Mutating a minibinder against a Desulfoluna P-II protein

The binder covered a largely hydrophobic sheet face of its target, a P-II family nitrogen regulatory protein from Desulfoluna, along with a neighbouring helical stretch and the C-terminal tail. All the structures and binding effects described here were computed, and none was measured.

Target sequence: MYLMMVVVQSEETADELITGFMDLGVTMSTVVDATDALEIISHHVPLFAGFRLMAGGGITRSRAIFSIVESDALLTRLKKFIGRTISGGREERGFYTVTPMTEGGPLSSLI

Starting binder, 81 residues: SPKYFKVLIFLGPTKNKEFIKEIMDMLFEFEKKGAKVFYALGPDWAFFDVKVPTKERQKEVMEEAEKIAKKHNEVAHLGTN

Backbone model:
Amino acid sequence: MYLMMVVVQSEETADELITGFMDLGVTMSTVVDATDALEIISHHVPLFAGFRLMAGGGITRSRAIFSIVESDALLTRLKKFIGRTISGGREERGFYTVTPMTEGGPLSSLI
Amino acid sequence: SPKYFKVLIFLGPTKNKEFIKEIMDMLFEFEKKGAKVFYALGPDWAFFDVKVPTKERQKEVMEEAEKIAKKHNEVAHLGTN
Repeated sequence: MYLMMVVVQSEETADELITGFMDLGVTMSTVVDATDALEIISHHVPLFAGFRLMAGGGITRSRAIFSIVESDALLTRLKKFIGRTISGGREERGFYTVTPMTEGGPLSSLI
Repeated sequence: SPKYFKVLIFLGPTKNKEFIKEIMDMLFEFEKKGAKVFYALGPDWAFFDVKVPTKERQKEVMEEAEKIAKKHNEVAHLGTN
């Protein structure tokens, strides 16, 4: 299981990604303003120091998508889909990061 | 309307299990008041997707998370939509 985070420069691209994630079998995704996500990312992915170049003046349009990815096979398909969507004839820049999970689910399931 | 208000809570990097547990206990109390919470745990982090029915409840979750983090000398990274 993985926590995947994707940052994109527009709400339109984020909406396209979320739709495709659901079609590919992602069961949990949440979207926040990328400004809020930068602090999370900077503590886990040092290469994010260049993110400000990606968000060049577009911070108000940038979105971060956090998704639970249940298998390596799903992750592989998601990587291909993200690559096509970000580079599919748009000049939009984006990136993703993936971190392993030990467990997850509805909080109520723990009791 | 089915609209909800969102708080994303990210804890880490941290090995402070008592901090994480107190955040989880706080979120259980909000679930009794109608919050829907999804959690994910990693080796040194915790993630919570919190959906609440009102903006007032959203603010309460954020304030409680920050209070608990300060108590433990930790940081709770918060996100909204």

In the starting model, the binder's second strand paired with the target's tail through backbone hydrogen bonds from Val37, Tyr39 and Leu41, while its fourth strand bonded through Thr80 to target Asp33. Between these edges, binder side chains lay across the sheet. Each step mutated the incumbent, the best design up to that point.

1. L27Q left predicted binding essentially unchanged. Leu27, in the binder's first helix, only grazed target Leu107, and the glutamine did the same. A position this peripheral apparently accepted a polar side chain as readily as a nonpolar one. The starting design remained the incumbent.

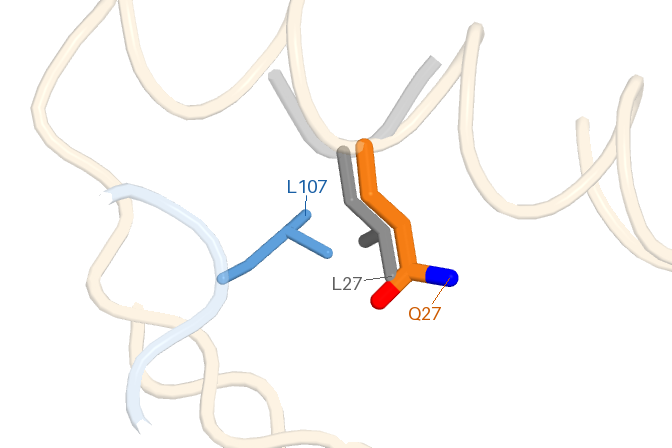
L27Q beside target Leu107, with the old side chain in gray, the new one in orange and target residues in blue. Only one of the repeated predictions is pictured each time, with dashes for its possible hydrogen bonds; some don't hold up in repeat predictions, and the text doesn't count them.

2. With L8S, L27A and G42D together, computed binding went down sharply, and the variant could not be placed reliably on the target. Leu8, on the binder's first strand, had rested against target Val32 and Phe66, a greasy patch poorly suited to serine. Binder Leu27 had made little contact, and loop residue Gly42 had just brushed target Pro100, Met101 and Thr102. Lost packing or a charge crowded against the tail could have been responsible, but the effects could not be separated.

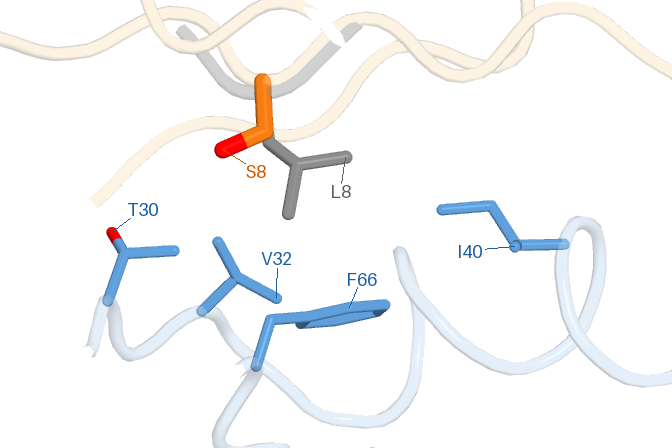
L8S overlaid on the earlier pose, with target Thr30, Val32, Ile40 and Phe66.

3. The combination of E31Q, V37L and Y39T was predicted to diminish binding severely and gave no trustworthy complex. All three binder positions had faced the target's tail. Glu31 had touched target Leu107 and Ser108, and Val37 had both paired with and packed against Leu107. Tyr39 had lain along target Glu103 through Leu107, reached Leu110 and hydrogen-bonded to Glu103. Threonine is too short to cover that stretch, which made it the likeliest culprit, though it was never tested alone.

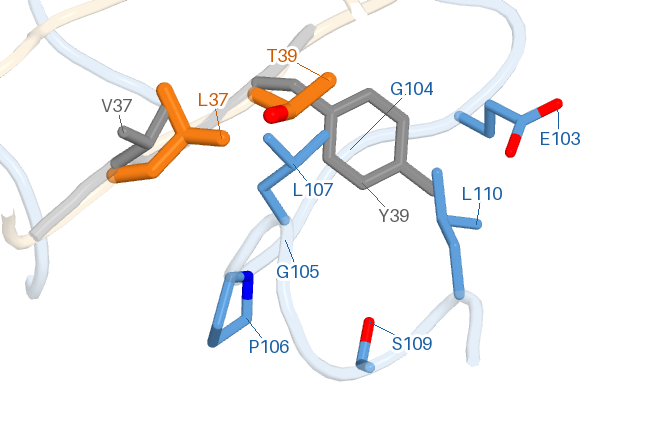
Y39T and V37L overlaid on the earlier pose, with target Glu103 through Leu107, Ser109 and Leu110.

4. L8V, P13D and F38Y had no clear net effect on predicted affinity and were not adopted. On the binder, Val8 kept target Val32 but lost Phe66, and Asp13 gave up the proline's contact with target His43. Tyr38 still lay on target Met28, Gly105 and Pro106 but no longer on Ile68. These contacts seemed dispensable, unless gains and losses had cancelled.

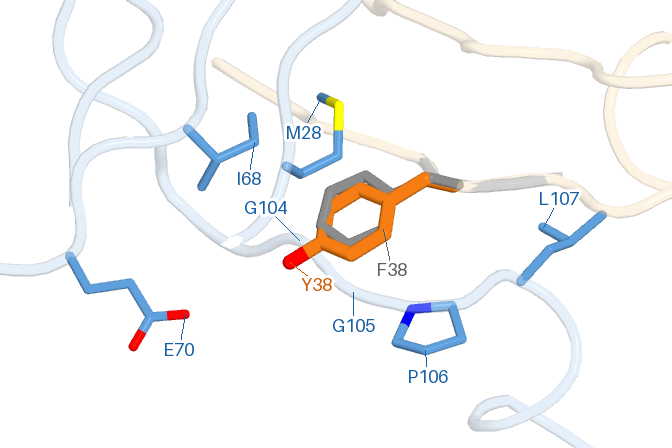
F38Y with target Met28, Ile68, Glu70 and Gly104 through Leu107.

5. For G42Q alone, the predicted effect was strongly negative. Where the binder's glycine had hardly met the target, glutamine packed on target Met101 and hydrogen-bonded to Pro100 and Thr102. However, binder Leu41 lost a backbone hydrogen bond to target Thr102, and binder Lys6 traded its bond to the backbone of target Val31 for one to Ser29. The loop may need glycine's small size or flexibility to seat the adjoining strand, which would also fit step 2. The new hydrogen bonds did not make up the cost.

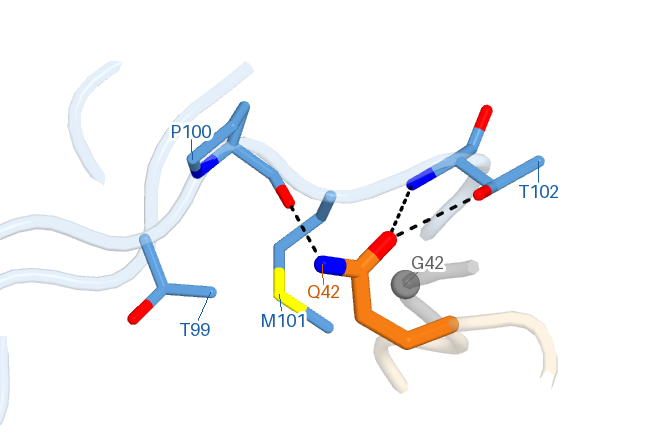
G42Q with target Thr99, Pro100, Met101 and Thr102.

6. F10Y was expected to enhance affinity and became the incumbent. Phe10, on the binder's first strand, had packed against target Ile40 and His44. Tyrosine kept both, added His43 and formed a hydrogen bond to His44. The gain plausibly came from preserving the ring while offering a hydroxyl to a polar neighbour.

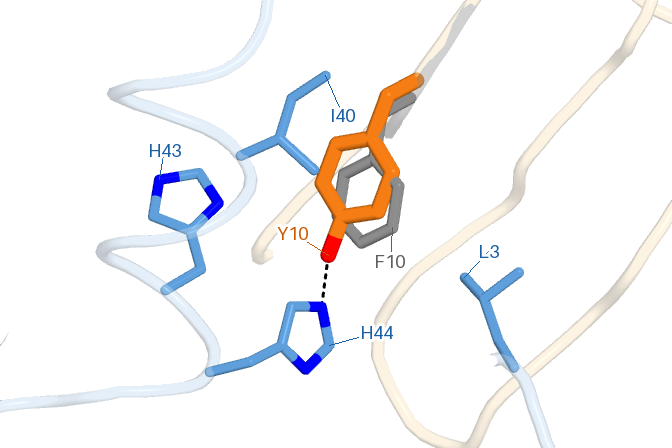
F10Y with target Leu3, Ile40, His43 and His44.

7. Computed binding went up with L8V, F28K and E31V, and all three were carried forward. This time binder Val8 held both target Val32 and Phe66. In the first helix, Lys28 kept the phenylalanine's contacts with target Leu107 and Ile111, presumably through its aliphatic stem. Val31 added Ile111 to the glutamate's contacts, and binder Lys32 also reached Ile111. Better coverage of the tail's hydrophobic end was a reasonable explanation, but no single mutation could be credited.

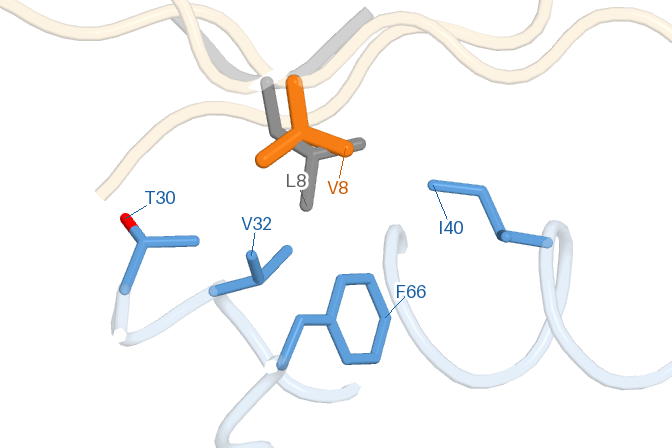
L8V with target Thr30, Val32, Ile40 and Phe66.

8. F47K was predicted to diminish binding drastically, leaving no dependable model of the complex. Phe47, on the binder's third strand, had sat against target Leu3 and Phe66. Unlike position 28 at the end of the tail, this site faced the hydrophobic sheet, where a lysine's charge would probably be shut away from water without a partner.

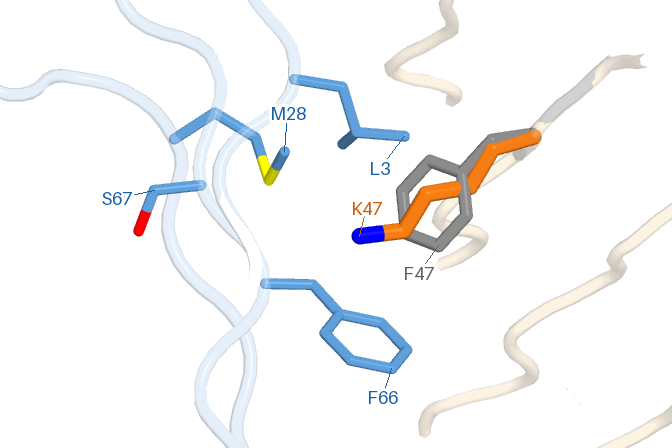
F47K overlaid on the earlier pose, with target Leu3, Met28, Phe66 and Ser67.

9. F38I made no appreciable difference to computed binding, so the phenylalanine stayed. Isoleucine on the binder's second strand retained target Met28, Gly105 and Pro106 and lost Ile68, while binder Val8 slipped off target Phe66. As with tyrosine in step 4, losing Ile68 carried no evident penalty, and an aromatic ring did not seem essential here.

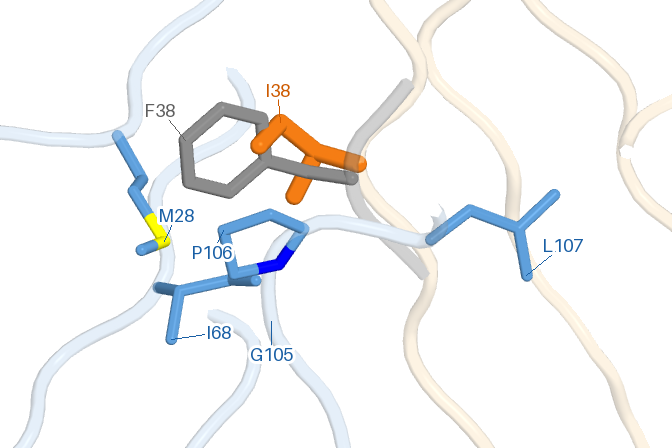
F38I with target Met28, Ile68, Gly105, Pro106 and Leu107.

10. G12L, L41D and L78H together had a large negative predicted effect, and no binding mode emerged with confidence. Binder Gly12 and Leu78 had only skimmed target His43 and Asp36, respectively. Binder Leu41, by contrast, had paired with the backbone of target Thr102 and Glu103 and packed on the latter. Aspartate is a poor strand former and would put a negative charge beside that glutamate, although the other mutations may have contributed.

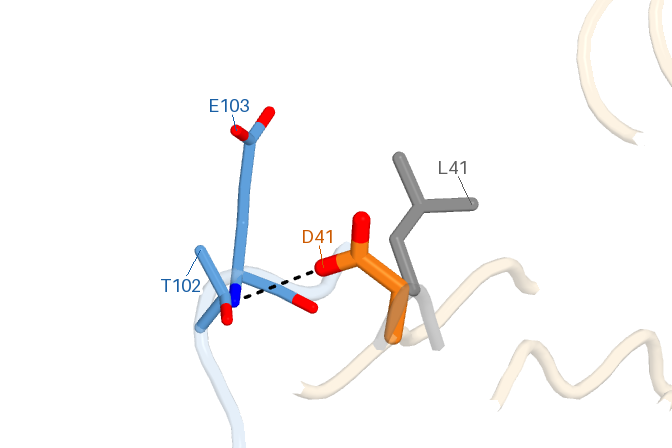
L41D with target Thr102 and Glu103.

11. A40L was expected to reduce affinity and was dropped. Ala40, in the binder's tail-pairing strand, had touched only target Met101. Leucine reached target Leu3 and Ile68 as well, but binder Val8 lost target Phe66. That loss had been harmless in step 9, so the contacts did not explain the result well. The larger side chain may simply have crowded a tight space.

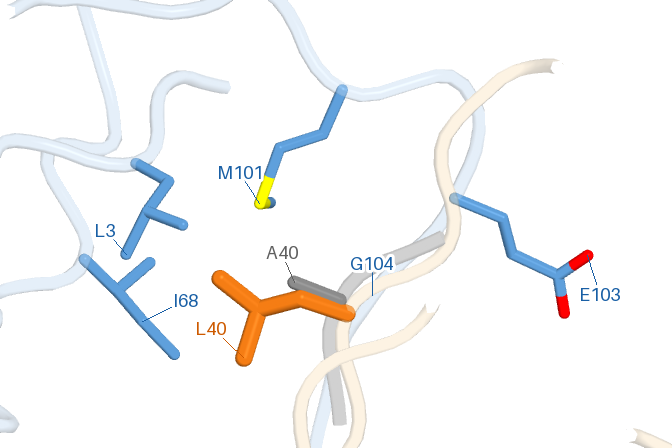
A40L with target Leu3, Ile68, Met101, Glu103 and Gly104.

12. The predicted effect of F47M was positive, giving a new incumbent. The binder's methionine packed on target Leu3 and Phe66 just as phenylalanine had, and binder Val8 lost target Val32, so no added contact accounted for the gain. A flexible, uncharged side chain may have fitted the sheet more comfortably. Set beside step 8, this suggested that flexibility helped only when the side chain stayed hydrophobic.

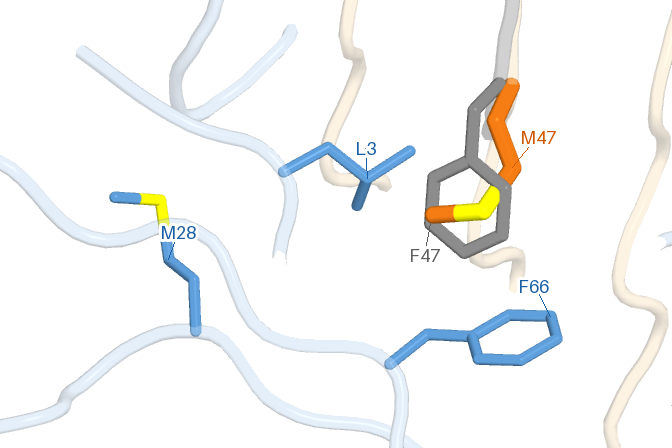
F47M with target Leu3, Met28 and Phe66.

13. Computed binding went down with W45V, P53K and E66N. Trp45, on the binder's third strand, had spanned target Leu3, His44, Thr99 and Met101, whereas valine reached only Met101. Binder Met47 also lost target Phe66, and binder Tyr10 lost target His43, though some contacts appeared elsewhere. Binder positions 53 and 66 had no persistent contact before or after, which cast suspicion on removing the large ring in this pose.

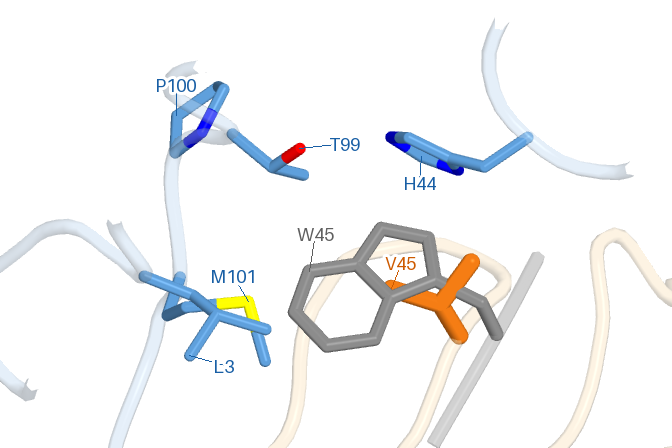
W45V with target Leu3, His44, Thr99, Pro100 and Met101.

14. W45V and P53K, now joined by N73G, were again predicted to diminish binding. Binder Val45 once more touched only target Met101, the same Tyr10 and Met47 contacts disappeared, and loop position 73 made no lasting contact either way. The repeat pointed to the shared mutations, though an effect of P53K on the binder's own fold could not be excluded. Neither variant was kept.

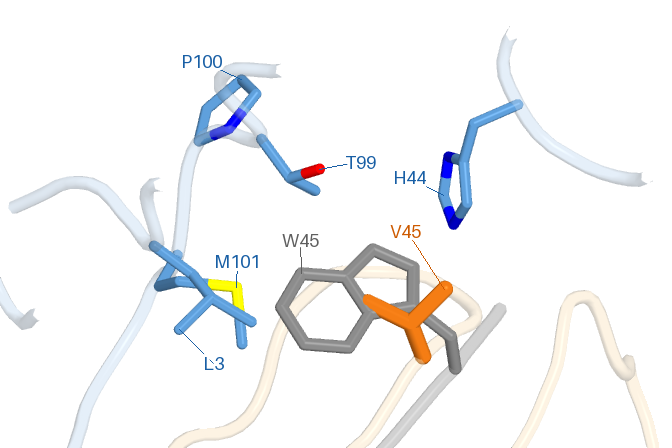
W45V with target Leu3, His44, Thr99, Pro100 and Met101.

15. W45V, E56K and H77F were predicted to boost binding, and the trio entered the incumbent. His77, on the binder's fourth strand, had touched only target His43. In a shifted pose, Phe77 settled into a hydrophobic pocket lined by target Val32, Ala34, Ala37, Leu38, Ile41, Phe48, Ala64 and Phe66. Binder Tyr10 left target Ile40, His43 and His44, giving up its hydrogen bond, and picked up Met5. Binder Val45 touched only target Thr99, and Lys56 stayed clear of the interface. Burying the new ring appeared to outweigh whatever losing the tryptophan cost.

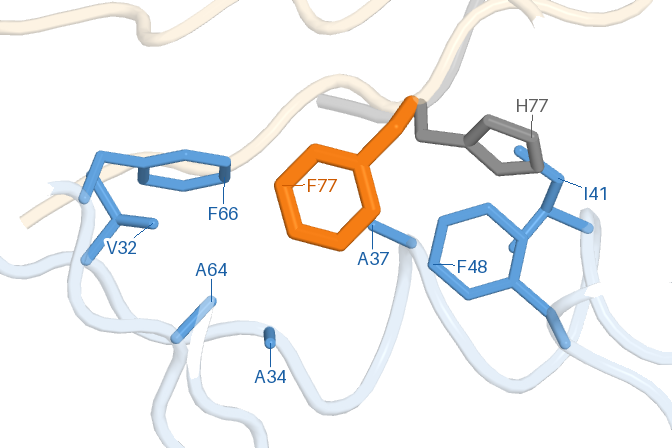
H77F with the old binder overlaid on the new pose, showing target Val32, Ala34, Ala37, Ile41, Phe48, Ala64 and Phe66.

16. F38L, A76L and G79S were expected to reduce affinity greatly. Binder Leu38 kept target Met28 but exchanged Ile68 and Gly105 for Pro106. Leu76 lost the alanine's faint contact with target Ile41, while Ser79 packed on target Val32 and hydrogen-bonded to Asp36, where glycine had made only glancing contact. Binder Lys6, Val8 and Tyr10 all lost packing on the sheet. Because position 38 had tolerated substitution earlier, added bulk on either side of binder Phe77 was a plausible, unproven cause.

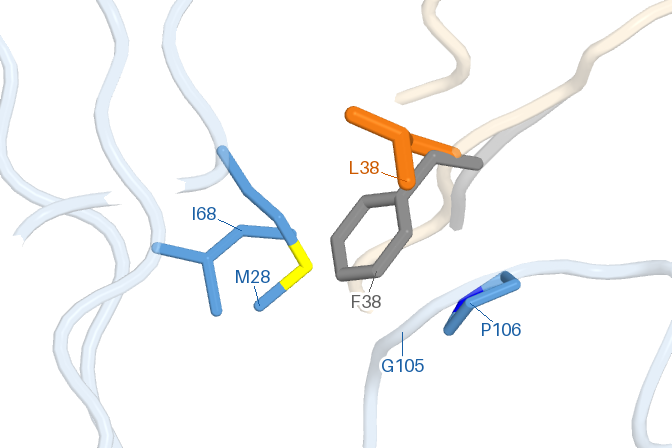
F38L with target Met28, Ile68, Gly105 and Pro106.

17. Reversing one mutation with F77H sent computed binding steeply down. The binder's histidine left the pocket and lay against target Ile40 and His43, while binder Tyr10 lost target Met5 and Phe48 and returned to Ile40. Since Val45 and Lys56 were still present, this isolated Phe77 as crucial to the predicted gain in step 15. The polar imidazole was presumably a poor match for so nonpolar a pocket.

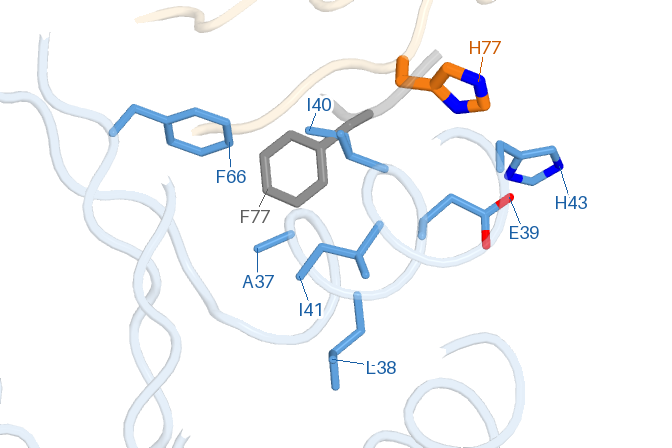
F77H with target Ala37 through Ile41, His43 and Phe66.

The best design was therefore the one from step 15, carrying L8V, F10Y, F28K, E31V, W45V, F47M, E56K and H77F. It was predicted to bind far better than the start, with a confidently modelled interface.

Final sequence: SPKYFKVVIYLGPTKNKEFIKEIMDMLKEFVKKGAKVFYALGPDVAMFDVKVPTKKRQKEVMEEAEKIAKKHNEVAFLGTN

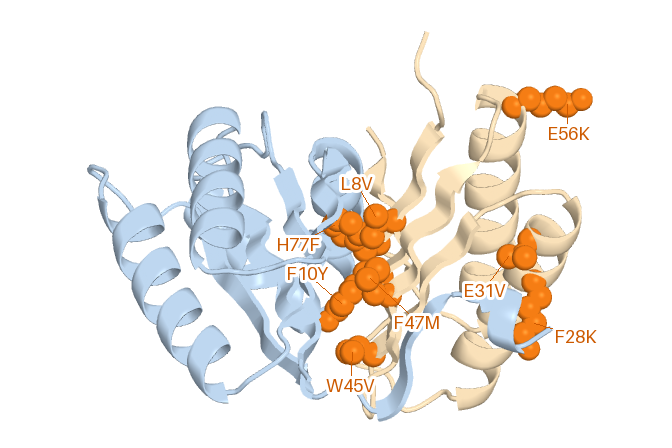
The final complex, with the target in pale blue, the binder in pale orange and side chains that differ from the start as orange spheres.

The predictions favored a binder anchored at both edges of the sheet and hydrophobic in between. The clearest preference was for phenylalanine at binder position 77, in the pocket around target Ala37, Ile41 and Phe66. Uncharged side chains covered the sheet: methionine at 47 against target Leu3 and Phe66, valine at 8 against Val32 and Phe66, tyrosine at 10 against Met5 and Phe48, and a sizeable hydrophobic residue at 38 against Met28. Valine at 45 appeared in an improved design only alongside Phe77.

Along the target's tail, the favored designs kept binder Val37, Tyr39 and Leu41 paired, a small alanine at 40 and glycine at 42, with Val31 and the stem of Lys28 covering target Leu107 and Ile111. At the other edge, binder Lys6 and Asp49 bonded to target Thr30, and binder Thr80 to target Asp33. The predictions argued against charge at 47, histidine at 77, extra bulk at 40 or 42 and, less certainly, short polar residues at 8, 39 and 41 or larger ones flanking Phe77.